# Side-chain choices in a minibinder against a DUF5615 protein

The starting design was a 94-residue minibinder, modelled with one helix and one strand lying against a bacterial DUF5615 domain-containing protein. Every structure and binding outcome described here was computed, and none was measured.

Target sequence: MKLLLDENLSRRIIPQILDAYPDSSQIALLGMDSANDRQVWAYAQQNGYMLVTQDSDFNEMSVLYGHPPKVIWLKCGNQPKQMMRAIPP

Starting binder sequence: MKILAFTIDTELEPLGGGIYRADVEIRARYNSLIEIIKFGADLANAVDRPGEIQFDIDKKRGIIDVFIRLDSSKRSVRRSLRRIRRVIEDYMAQ

Structure prediction before any mutation:
Amino acid sequence: MKLLLDENLSRRIIPQILDAYPDSSQIALLGMDSANDRQVWAYAQQNGYMLVTQDSDFNEMSVLYGHPPKVIWLKCGNQPKQMMRAIPP
Amino acid sequence: MKILAFTIDTELEPLGGGIYRADVEIRARYNSLIEIIKFGADLANAVDRPGEIQFDIDKKRGIIDVFIRLDSSKRSVRRSLRRIRRVIEDYMAQ
């Protein structure tokens, strides 16, 4: 199991998680700084990554396109919890 | 990381077509983003089907609220709930 961190998450995180999640990486370390969200999604899907992101766009893509990849959405701030419960099946 | 509270649905909500819904909510105190990412990965690994795990992070209080929604076959939902409970219990035993 391996994680792909969004470019907005520090690549300094990667060395600190490799013990538990070998082969994990970050967008900038893969040279994908110019990739759009669809390209990142497809890359994660093709290469067996779980996405870790602060961006709601990947969460919306997960709802719309399903899986894979699994998405870990890190939502910072005072956003209402209703967003997750308000999304209809 | 310290689990402060959690709820796991005991009754599954039928959505039709053999699909059932269950929700898991977890509140925890965290010390670093590394802990959040590792916890999220452990939870994601426990879920039978790929999906999403949402973390609401309160940096001022050092608290996270975690939300997991499972929409799948009854068997898959029940298995995922057992695995998620195991992850929570393992963290509480630390």

On the binder's first helix, Leu33, Ile34 and Ile37 gathered around target Ile13. Further along, binder Ala41 sat against target Leu3 and Tyr21, and binder Asp42 hydrogen-bonded to that tyrosine. The binder's fourth strand and the loop before it paired with the target as in a β-sheet, with Gly51, Ile53, Phe55 and Ile57 making backbone hydrogen bonds along target Val71, Trp73, Lys75 and Gly77.

Each candidate carried substitutions in the binder and was compared with the baseline, the best design up to that point.

## 1. Ile36→Lys, Phe67→Leu and Arg69→Gly

When it came to Ile36→Lys, Phe67→Leu and Arg69→Gly, predicted binding got worse. Binder Phe67 had rested against target Lys81, while binder Ile36 and Arg69 had grazed target Leu74 and Met84, respectively. The candidate could not be placed reliably on the target. A charge near leucine or a flexible glycine within a strand could each have been costly, and the starting design remained the baseline.

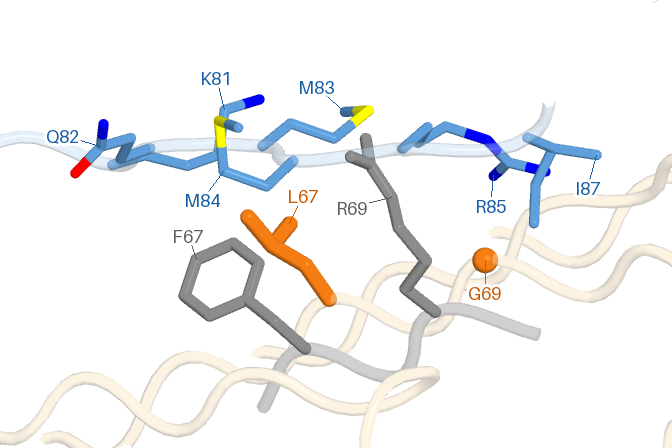
Phe67→Leu and Arg69→Gly near target Lys81 and Met84, with old side chains in gray, new ones in orange and target residues in blue. These views use one predicted model apiece and draw its polar contacts as dashes; the text counts only contacts that most of the models share.

## 2. Leu15→Trp

By the model's reckoning, the Leu15→Trp candidate bound about as well as the baseline. Neither side chain at this second-strand position made lasting contact with the target, so the larger ring presumably had little to grip. Binder Ala44 lost its contact with target Met50, and the substitution was not kept.

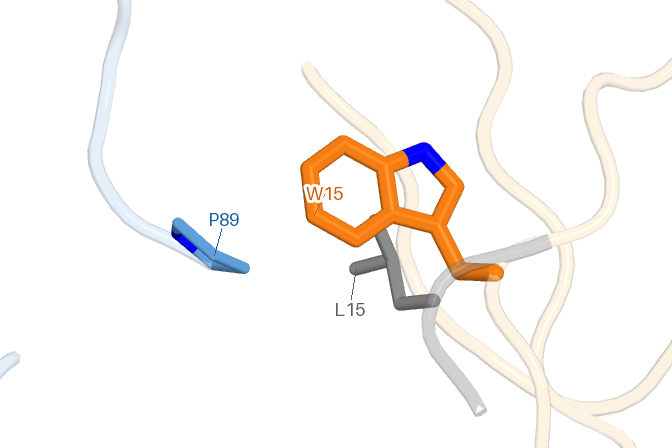
Leu15→Trp, shown with target Pro89.

## 3. Arg27→Glu and Lys59→Arg

With Arg27→Glu and Lys59→Arg, the binder was predicted to hold the target about as firmly as before. Position 27, on the third strand, had no stable target partner with either charge. In the loop at 59, arginine preserved the positive charge and brushed target Cys76 just as lysine had. The baseline stood.

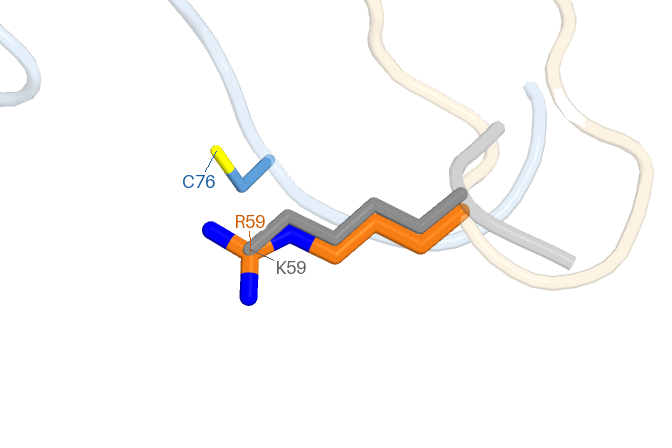
Lys59→Arg beside target Cys76.

## 4. Pro50→Thr and Ile57→Leu

As for Pro50→Thr and Ile57→Leu, computed binding stayed about where it was. The loop proline had leaned on target His67, which threonine only skimmed. Leucine, an equally hydrophobic isomer of isoleucine, retained the packing against target Leu74 and Cys76 and the backbone bond to Lys75, though not the one to Gly77. Neither substitution was carried forward.

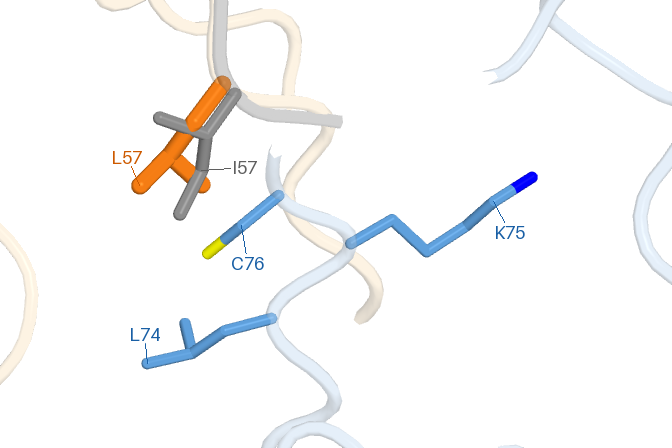
Ile57→Leu with target Leu74, Lys75 and Cys76.

## 5. Ile37→Tyr and Ala41→Ile

The model rated the candidate bearing Ile37→Tyr and Ala41→Ile a far weaker binder than the baseline. These positions lay a helical turn apart, with 37 facing target Ile13 and 41 facing target Leu3 and Tyr21. No dependable bound arrangement emerged, and the pair was dropped. Enlarging both side chains may have kept the helix from seating.

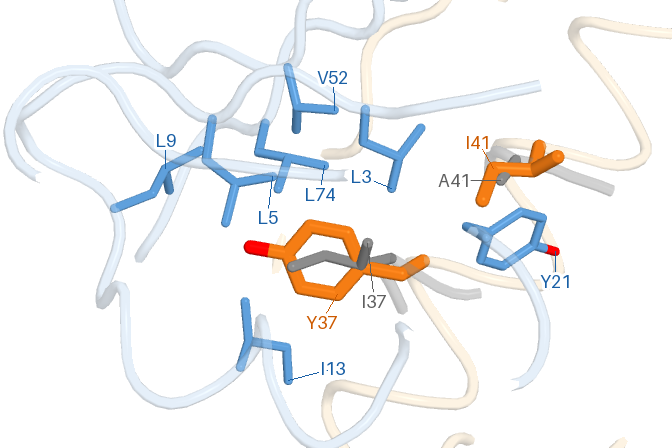
Ile37→Tyr and Ala41→Ile among target Leu3, Ile13, Tyr21, Val52 and Leu74.

## 6. Ile37→Tyr, Glu52→Lys and Ile57→Met

With Ile37→Tyr, Glu52→Lys and Ile57→Met, the binder was expected to hold the target far less firmly. Its placement was uncertain, leaving no new contacts to interpret. Previously, binder Ile37 had met target Ile13, binder Glu52 had grazed the patch around target Val71, and binder Ile57 had covered target Leu74 and Cys76. The recurrence of Tyr37 cast suspicion on its bulky ring, although it was never tested alone. The baseline was unchanged.

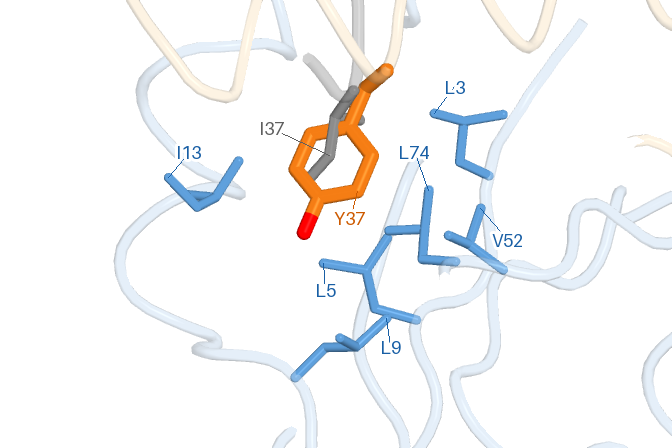
Ile37→Tyr with target Leu5, Leu9, Ile13, Val52 and Leu74.

## 7. Phe55→Ile

When it came to Phe55→Ile, predicted binding got better. Like phenylalanine, isoleucine at this fourth-strand position nestled against target Ile72 and Leu74 and made backbone bonds to Trp73 and Lys75. New contacts appeared between binder Pro50 and target Pro68, and between binder Asp56 and target Lys75. A smaller, β-branched residue suits a strand and may have let the chains settle together more comfortably. This candidate became the baseline.

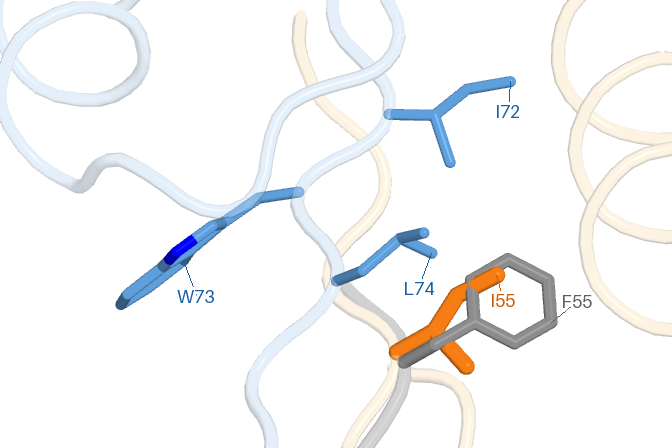
Phe55→Ile alongside target Ile72, Trp73 and Leu74.

## 8. Ile34→Val and Glu52→Pro

By the model's reckoning, Ile34→Val with Glu52→Pro made a far stronger binder. On the helix, isoleucine had reached target Ile13, Gln16 and Ile17, whereas valine met only Gln16. On the strand, proline kept glutamate's contacts with target Asn59 and Val71 and added Ser62 and Val63. Binder Gly51 lost its backbone bond to target Val71, and binder Pro50 left target Pro68.

A compact, uncharged residue at 52 plausibly cost less to bury, but the two contributions were not separated. Both substitutions entered the baseline.

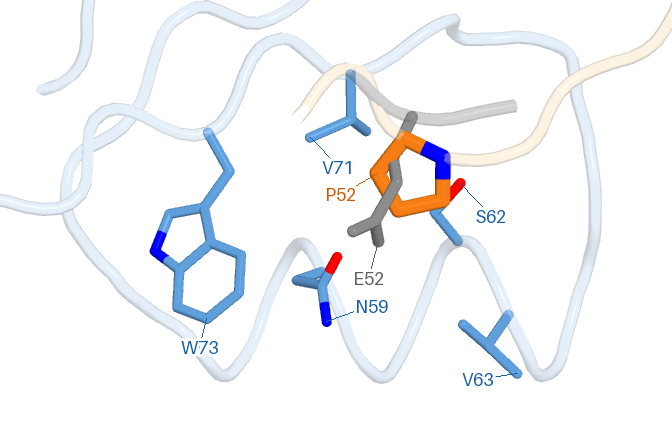
Glu52→Pro with target Asn59, Ser62, Val63 and Val71.

## 9. Asn45→Glu and Pro52→Val

With Asn45→Glu and Pro52→Val, the modelled binder held the target about as firmly as the baseline did. On the helix, Glu45 stayed against target Met1 and traded asparagine's hydrogen bond to target Tyr21 for one to the Met1 backbone. Binder Val52 touched target Asn59 and Trp73, a narrower patch than proline's. Binder Gly51 regained its bond to target Val71, while binder Pro50 left target His67. These exchanges may have cancelled out, and the baseline stood.

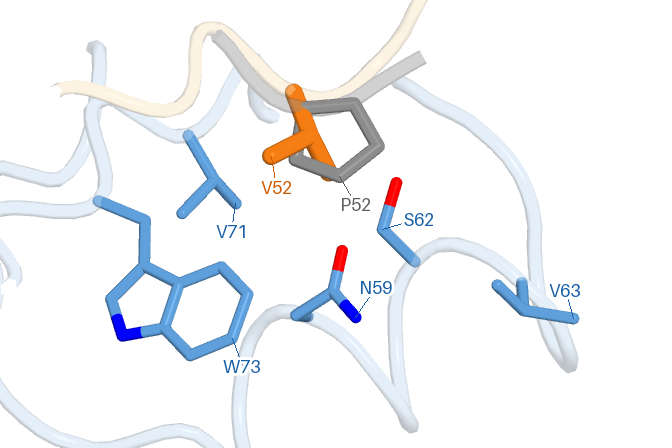
Pro52→Val near target Asn59, Val71 and Trp73.

## 10. Asp48→Glu

For Asp48→Glu, computed binding stayed roughly level. Both acidic side chains only brushed target His67 from their loop, so the extra methylene apparently offered little. Binder Val34 picked up contact with target Ile13, but the candidate was not adopted.

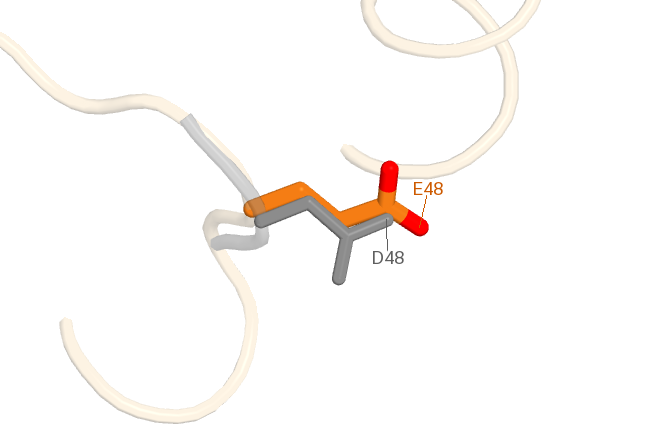
Asp48→Glu, with no target residue near enough to be drawn.

## 11. Phe6→Glu, Thr7→Arg and Pro52→Val

The model judged the candidate with Phe6→Glu, Thr7→Arg and Pro52→Val a stronger binder than the baseline. Positions 6 and 7, on the first strand, had no persistent target contact before or after. Binder Val52 kept target Asn59 and Val71 but gave up Ser62 and Val63, and the backbone bond from binder Gly51 to target Val71 returned. Binder Ala44 and Ile55 lost contact with target Ile72, as did binder Pro50 with target His67.

Valine may have allowed more regular strand pairing, but it had also been present in candidate 9, so it could not take the credit alone. All three substitutions were carried forward.

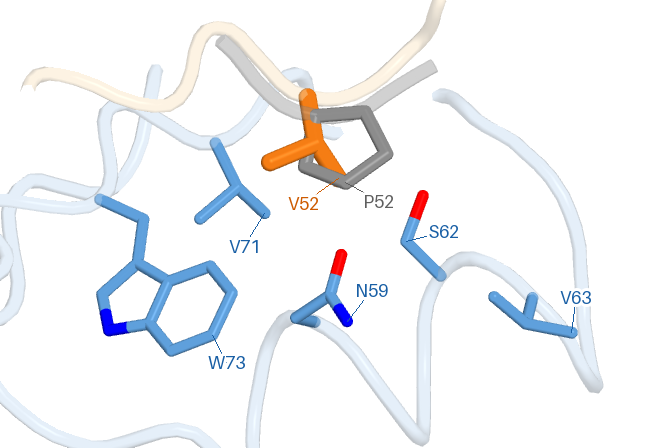
Pro52→Val with target Asn59, Ser62, Val63 and Val71.

## 12. Val52→Glu

With Val52→Glu, the binder was predicted to hold the target less firmly. Glutamate remained against target Asn59 and formed a hydrogen bond to target Ser62, but lost valine's packing against target Val71. The new bond probably did not repay that loss and the cost of stripping water from a charge. Valine stayed.

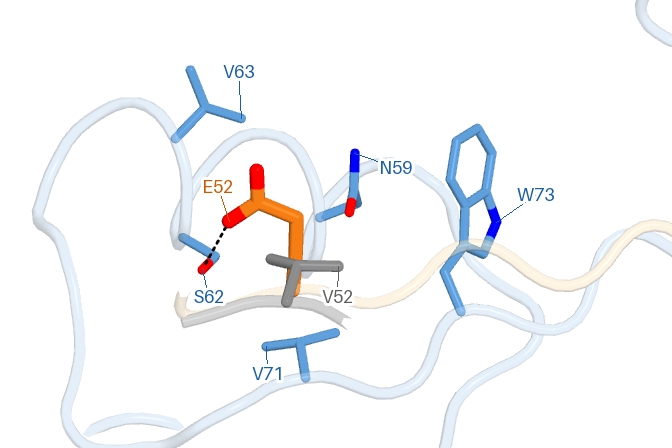
Val52→Glu beside target Asn59, Ser62 and Val71.

## 13. Val34→Lys, Asp48→Tyr and Ile53→Met

When it came to Val34→Lys, Asp48→Tyr and Ile53→Met, predicted binding got far worse. Binder Lys34 kept target Gln16 but lost Ile13, and binder Tyr48 gave up faint contacts with target His67 and Lys70. Binder Met53 preserved the backbone bonds to target Val71 and Trp73.

Although binder Ala44 and Ile55 regained target Ile72, binder Lys38 lost its hydrogen bond to target Gln16, its packing against Ile17 and its salt bridge with Asp19. A second lysine one turn away may have displaced it, though the other substitutions could also have mattered. None was kept.

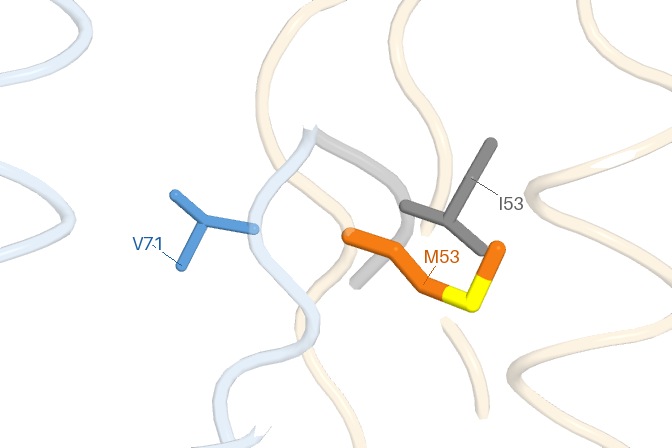
Ile53→Met next to target Val71.

## 14. Val52→Ile

By the model's reckoning, the Val52→Ile candidate was a weaker binder. Isoleucine met target Asn59 and Ser62, where valine had met Asn59 and Val71. Elsewhere, binder Ala44 and Phe67 gained target Ile72 and Met84, respectively, and binder Lys59 lost target Cys76. As with glutamate, the decline accompanied a loss of packing against target Val71, suggesting that fit mattered as well as hydrophobicity. The baseline retained valine.

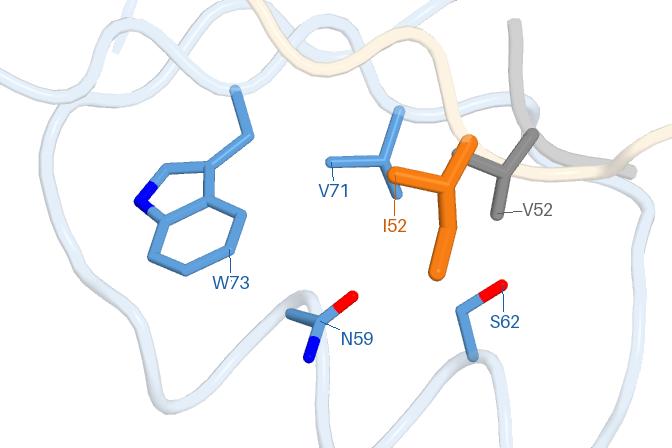
Val52→Ile with target Asn59, Ser62, Val71 and Trp73.

## 15. Asp48→Glu

With Asp48→Glu, now on the baseline from candidate 11, the binder's predicted hold was about as firm as before. Either acid made only glancing contact with target His67 and Lys70. The longer reach produced no salt bridge to that lysine, and aspartate remained.

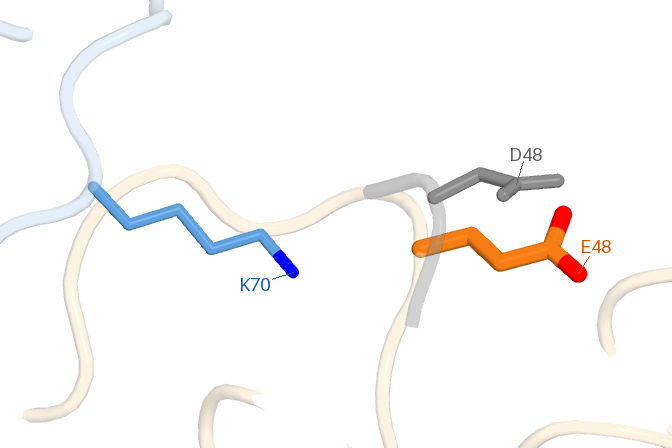
Asp48→Glu near target Lys70.

## 16. Ala41→Met

As for Ala41→Met, modelled binding got far worse. Alanine had fitted against target Leu3 and Tyr21, and methionine additionally reached target Met1, Met50 and Ile72. Binder Arg27 also gained target Ile87. However, binder Lys38 lost its hydrogen bond to the backbone of target Gln16, and binder Asp42 lost its backbone bond to target Tyr21. The long side chain probably wedged the helix out of position, so touching more residues did not mean fitting better. Alanine was retained.

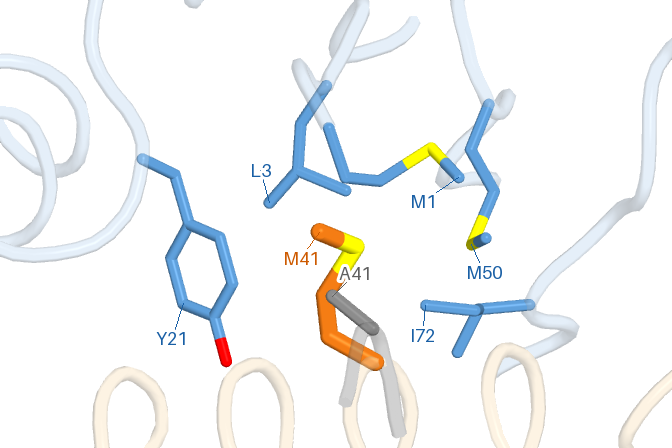
Ala41→Met among target Met1, Leu3, Tyr21, Met50 and Ile72.

## 17. Glu6→Tyr, Asn45→Glu and Asp71→Glu

The model rated the candidate with Glu6→Tyr, Asn45→Glu and Asp71→Glu a weaker binder than the baseline. Binder strand positions 6 and 71 had no lasting target contact in either form. Binder Glu45 again exchanged a hydrogen bond to target Tyr21 for one to the backbone of target Met1. Binder Ala44 shifted from target Met50 to Ile72, while binder Arg49 and Gln54 gained target His67 and Lys75, respectively. These mixed changes did not clearly explain the decline, and the baseline stood.

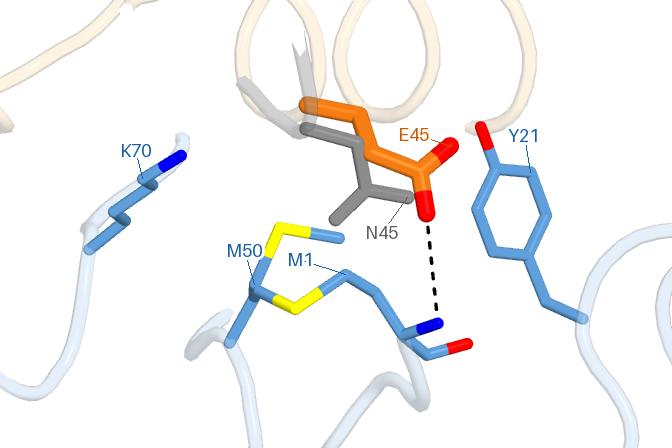
Asn45→Glu with target Met1, Tyr21, Met50 and Lys70.

## 18. Ile37→Lys, Lys38→His and Asp42→Ala

With Ile37→Lys, Lys38→His and Asp42→Ala, the binder was expected to hold the target far less firmly. In the baseline, binder Ile37 had nestled among target Ile13, Val52 and Leu74, binder Lys38 had formed a salt bridge with target Asp19, and binder Asp42 had hydrogen-bonded to target Tyr21. The candidate gave no trustworthy complex and was set aside. It likely put a charge into a hydrophobic patch while removing the helix's polar anchors.

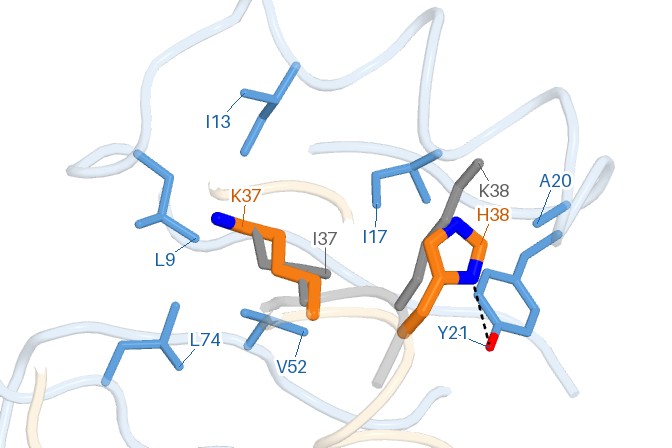
Ile37→Lys and Lys38→His with target Ile13, Ile17, Tyr21, Val52 and Leu74.

## 19. Gln54→Glu and Ser80→Met

When it came to Gln54→Glu and Ser80→Met, predicted binding stayed about where it was. On the pairing strand, binder Glu54 kept target Trp73 and added packing and a salt bridge with target Lys75. Position 80, on the second helix, remained without a steady target partner, while binder Glu25 gained target Met84. Salt bridges compete with water, which may explain why this one brought no evident gain. Neither substitution was kept.

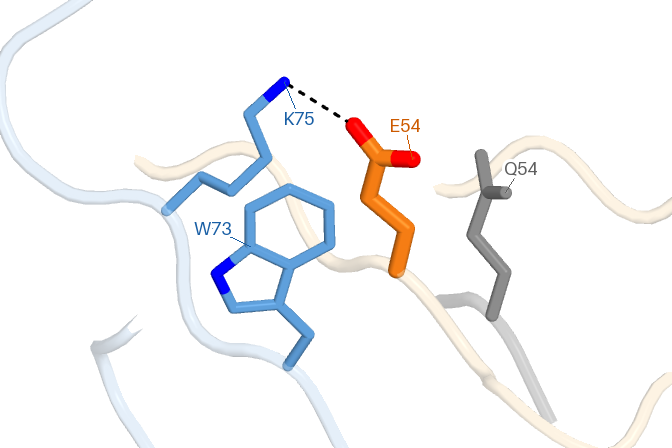
Gln54→Glu beside target Trp73 and Lys75.

## The best design and what the target favored

Candidate 11 ranked highest, with a confidently modelled interface and far better predicted binding than the starting design. It differed from the start by Phe6→Glu, Thr7→Arg, Ile34→Val, Glu52→Val and Phe55→Ile.

Final binder sequence: MKILAERIDTELEPLGGGIYRADVEIRARYNSLVEIIKFGADLANAVDRPGVIQIDIDKKRGIIDVFIRLDSSKRSVRRSLRRIRRVIEDYMAQ

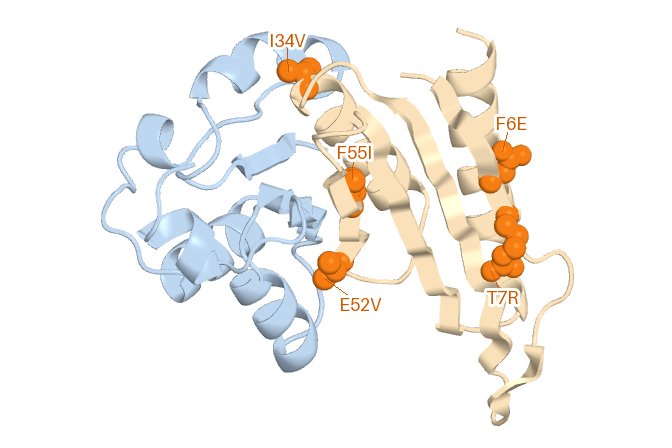
The whole final complex, with the target in pale blue, the binder in pale orange and side chains that differ from the start as orange spheres.

On the binder's first helix, the predictions favored aliphatic side chains at 33, 34 and 37 around target Ile13, and a small alanine at 41 against target Leu3 and Tyr21. Polar contacts bordered this patch, with binder Lys38 reaching target Asp19, and binder Asp42 and Asn45 bonding to target Tyr21. Of these helix positions, only 41 was tested alone.

Along the fourth strand, they favored backbone pairing with target Val71 through Gly77, supported by branched hydrophobic residues facing target Leu74: isoleucine over phenylalanine at binder position 55, and isoleucine or apparently leucine at 57. Binder position 52 did best with a compact, nonpolar side chain touching target Val71, with valine outranking glutamate and isoleucine, and proline also accommodated.

The predictions argued against bulk at binder position 41 and, less directly, against tyrosine or lysine at 37, lysine at 34, and combinations that stripped the helix of its polar contacts.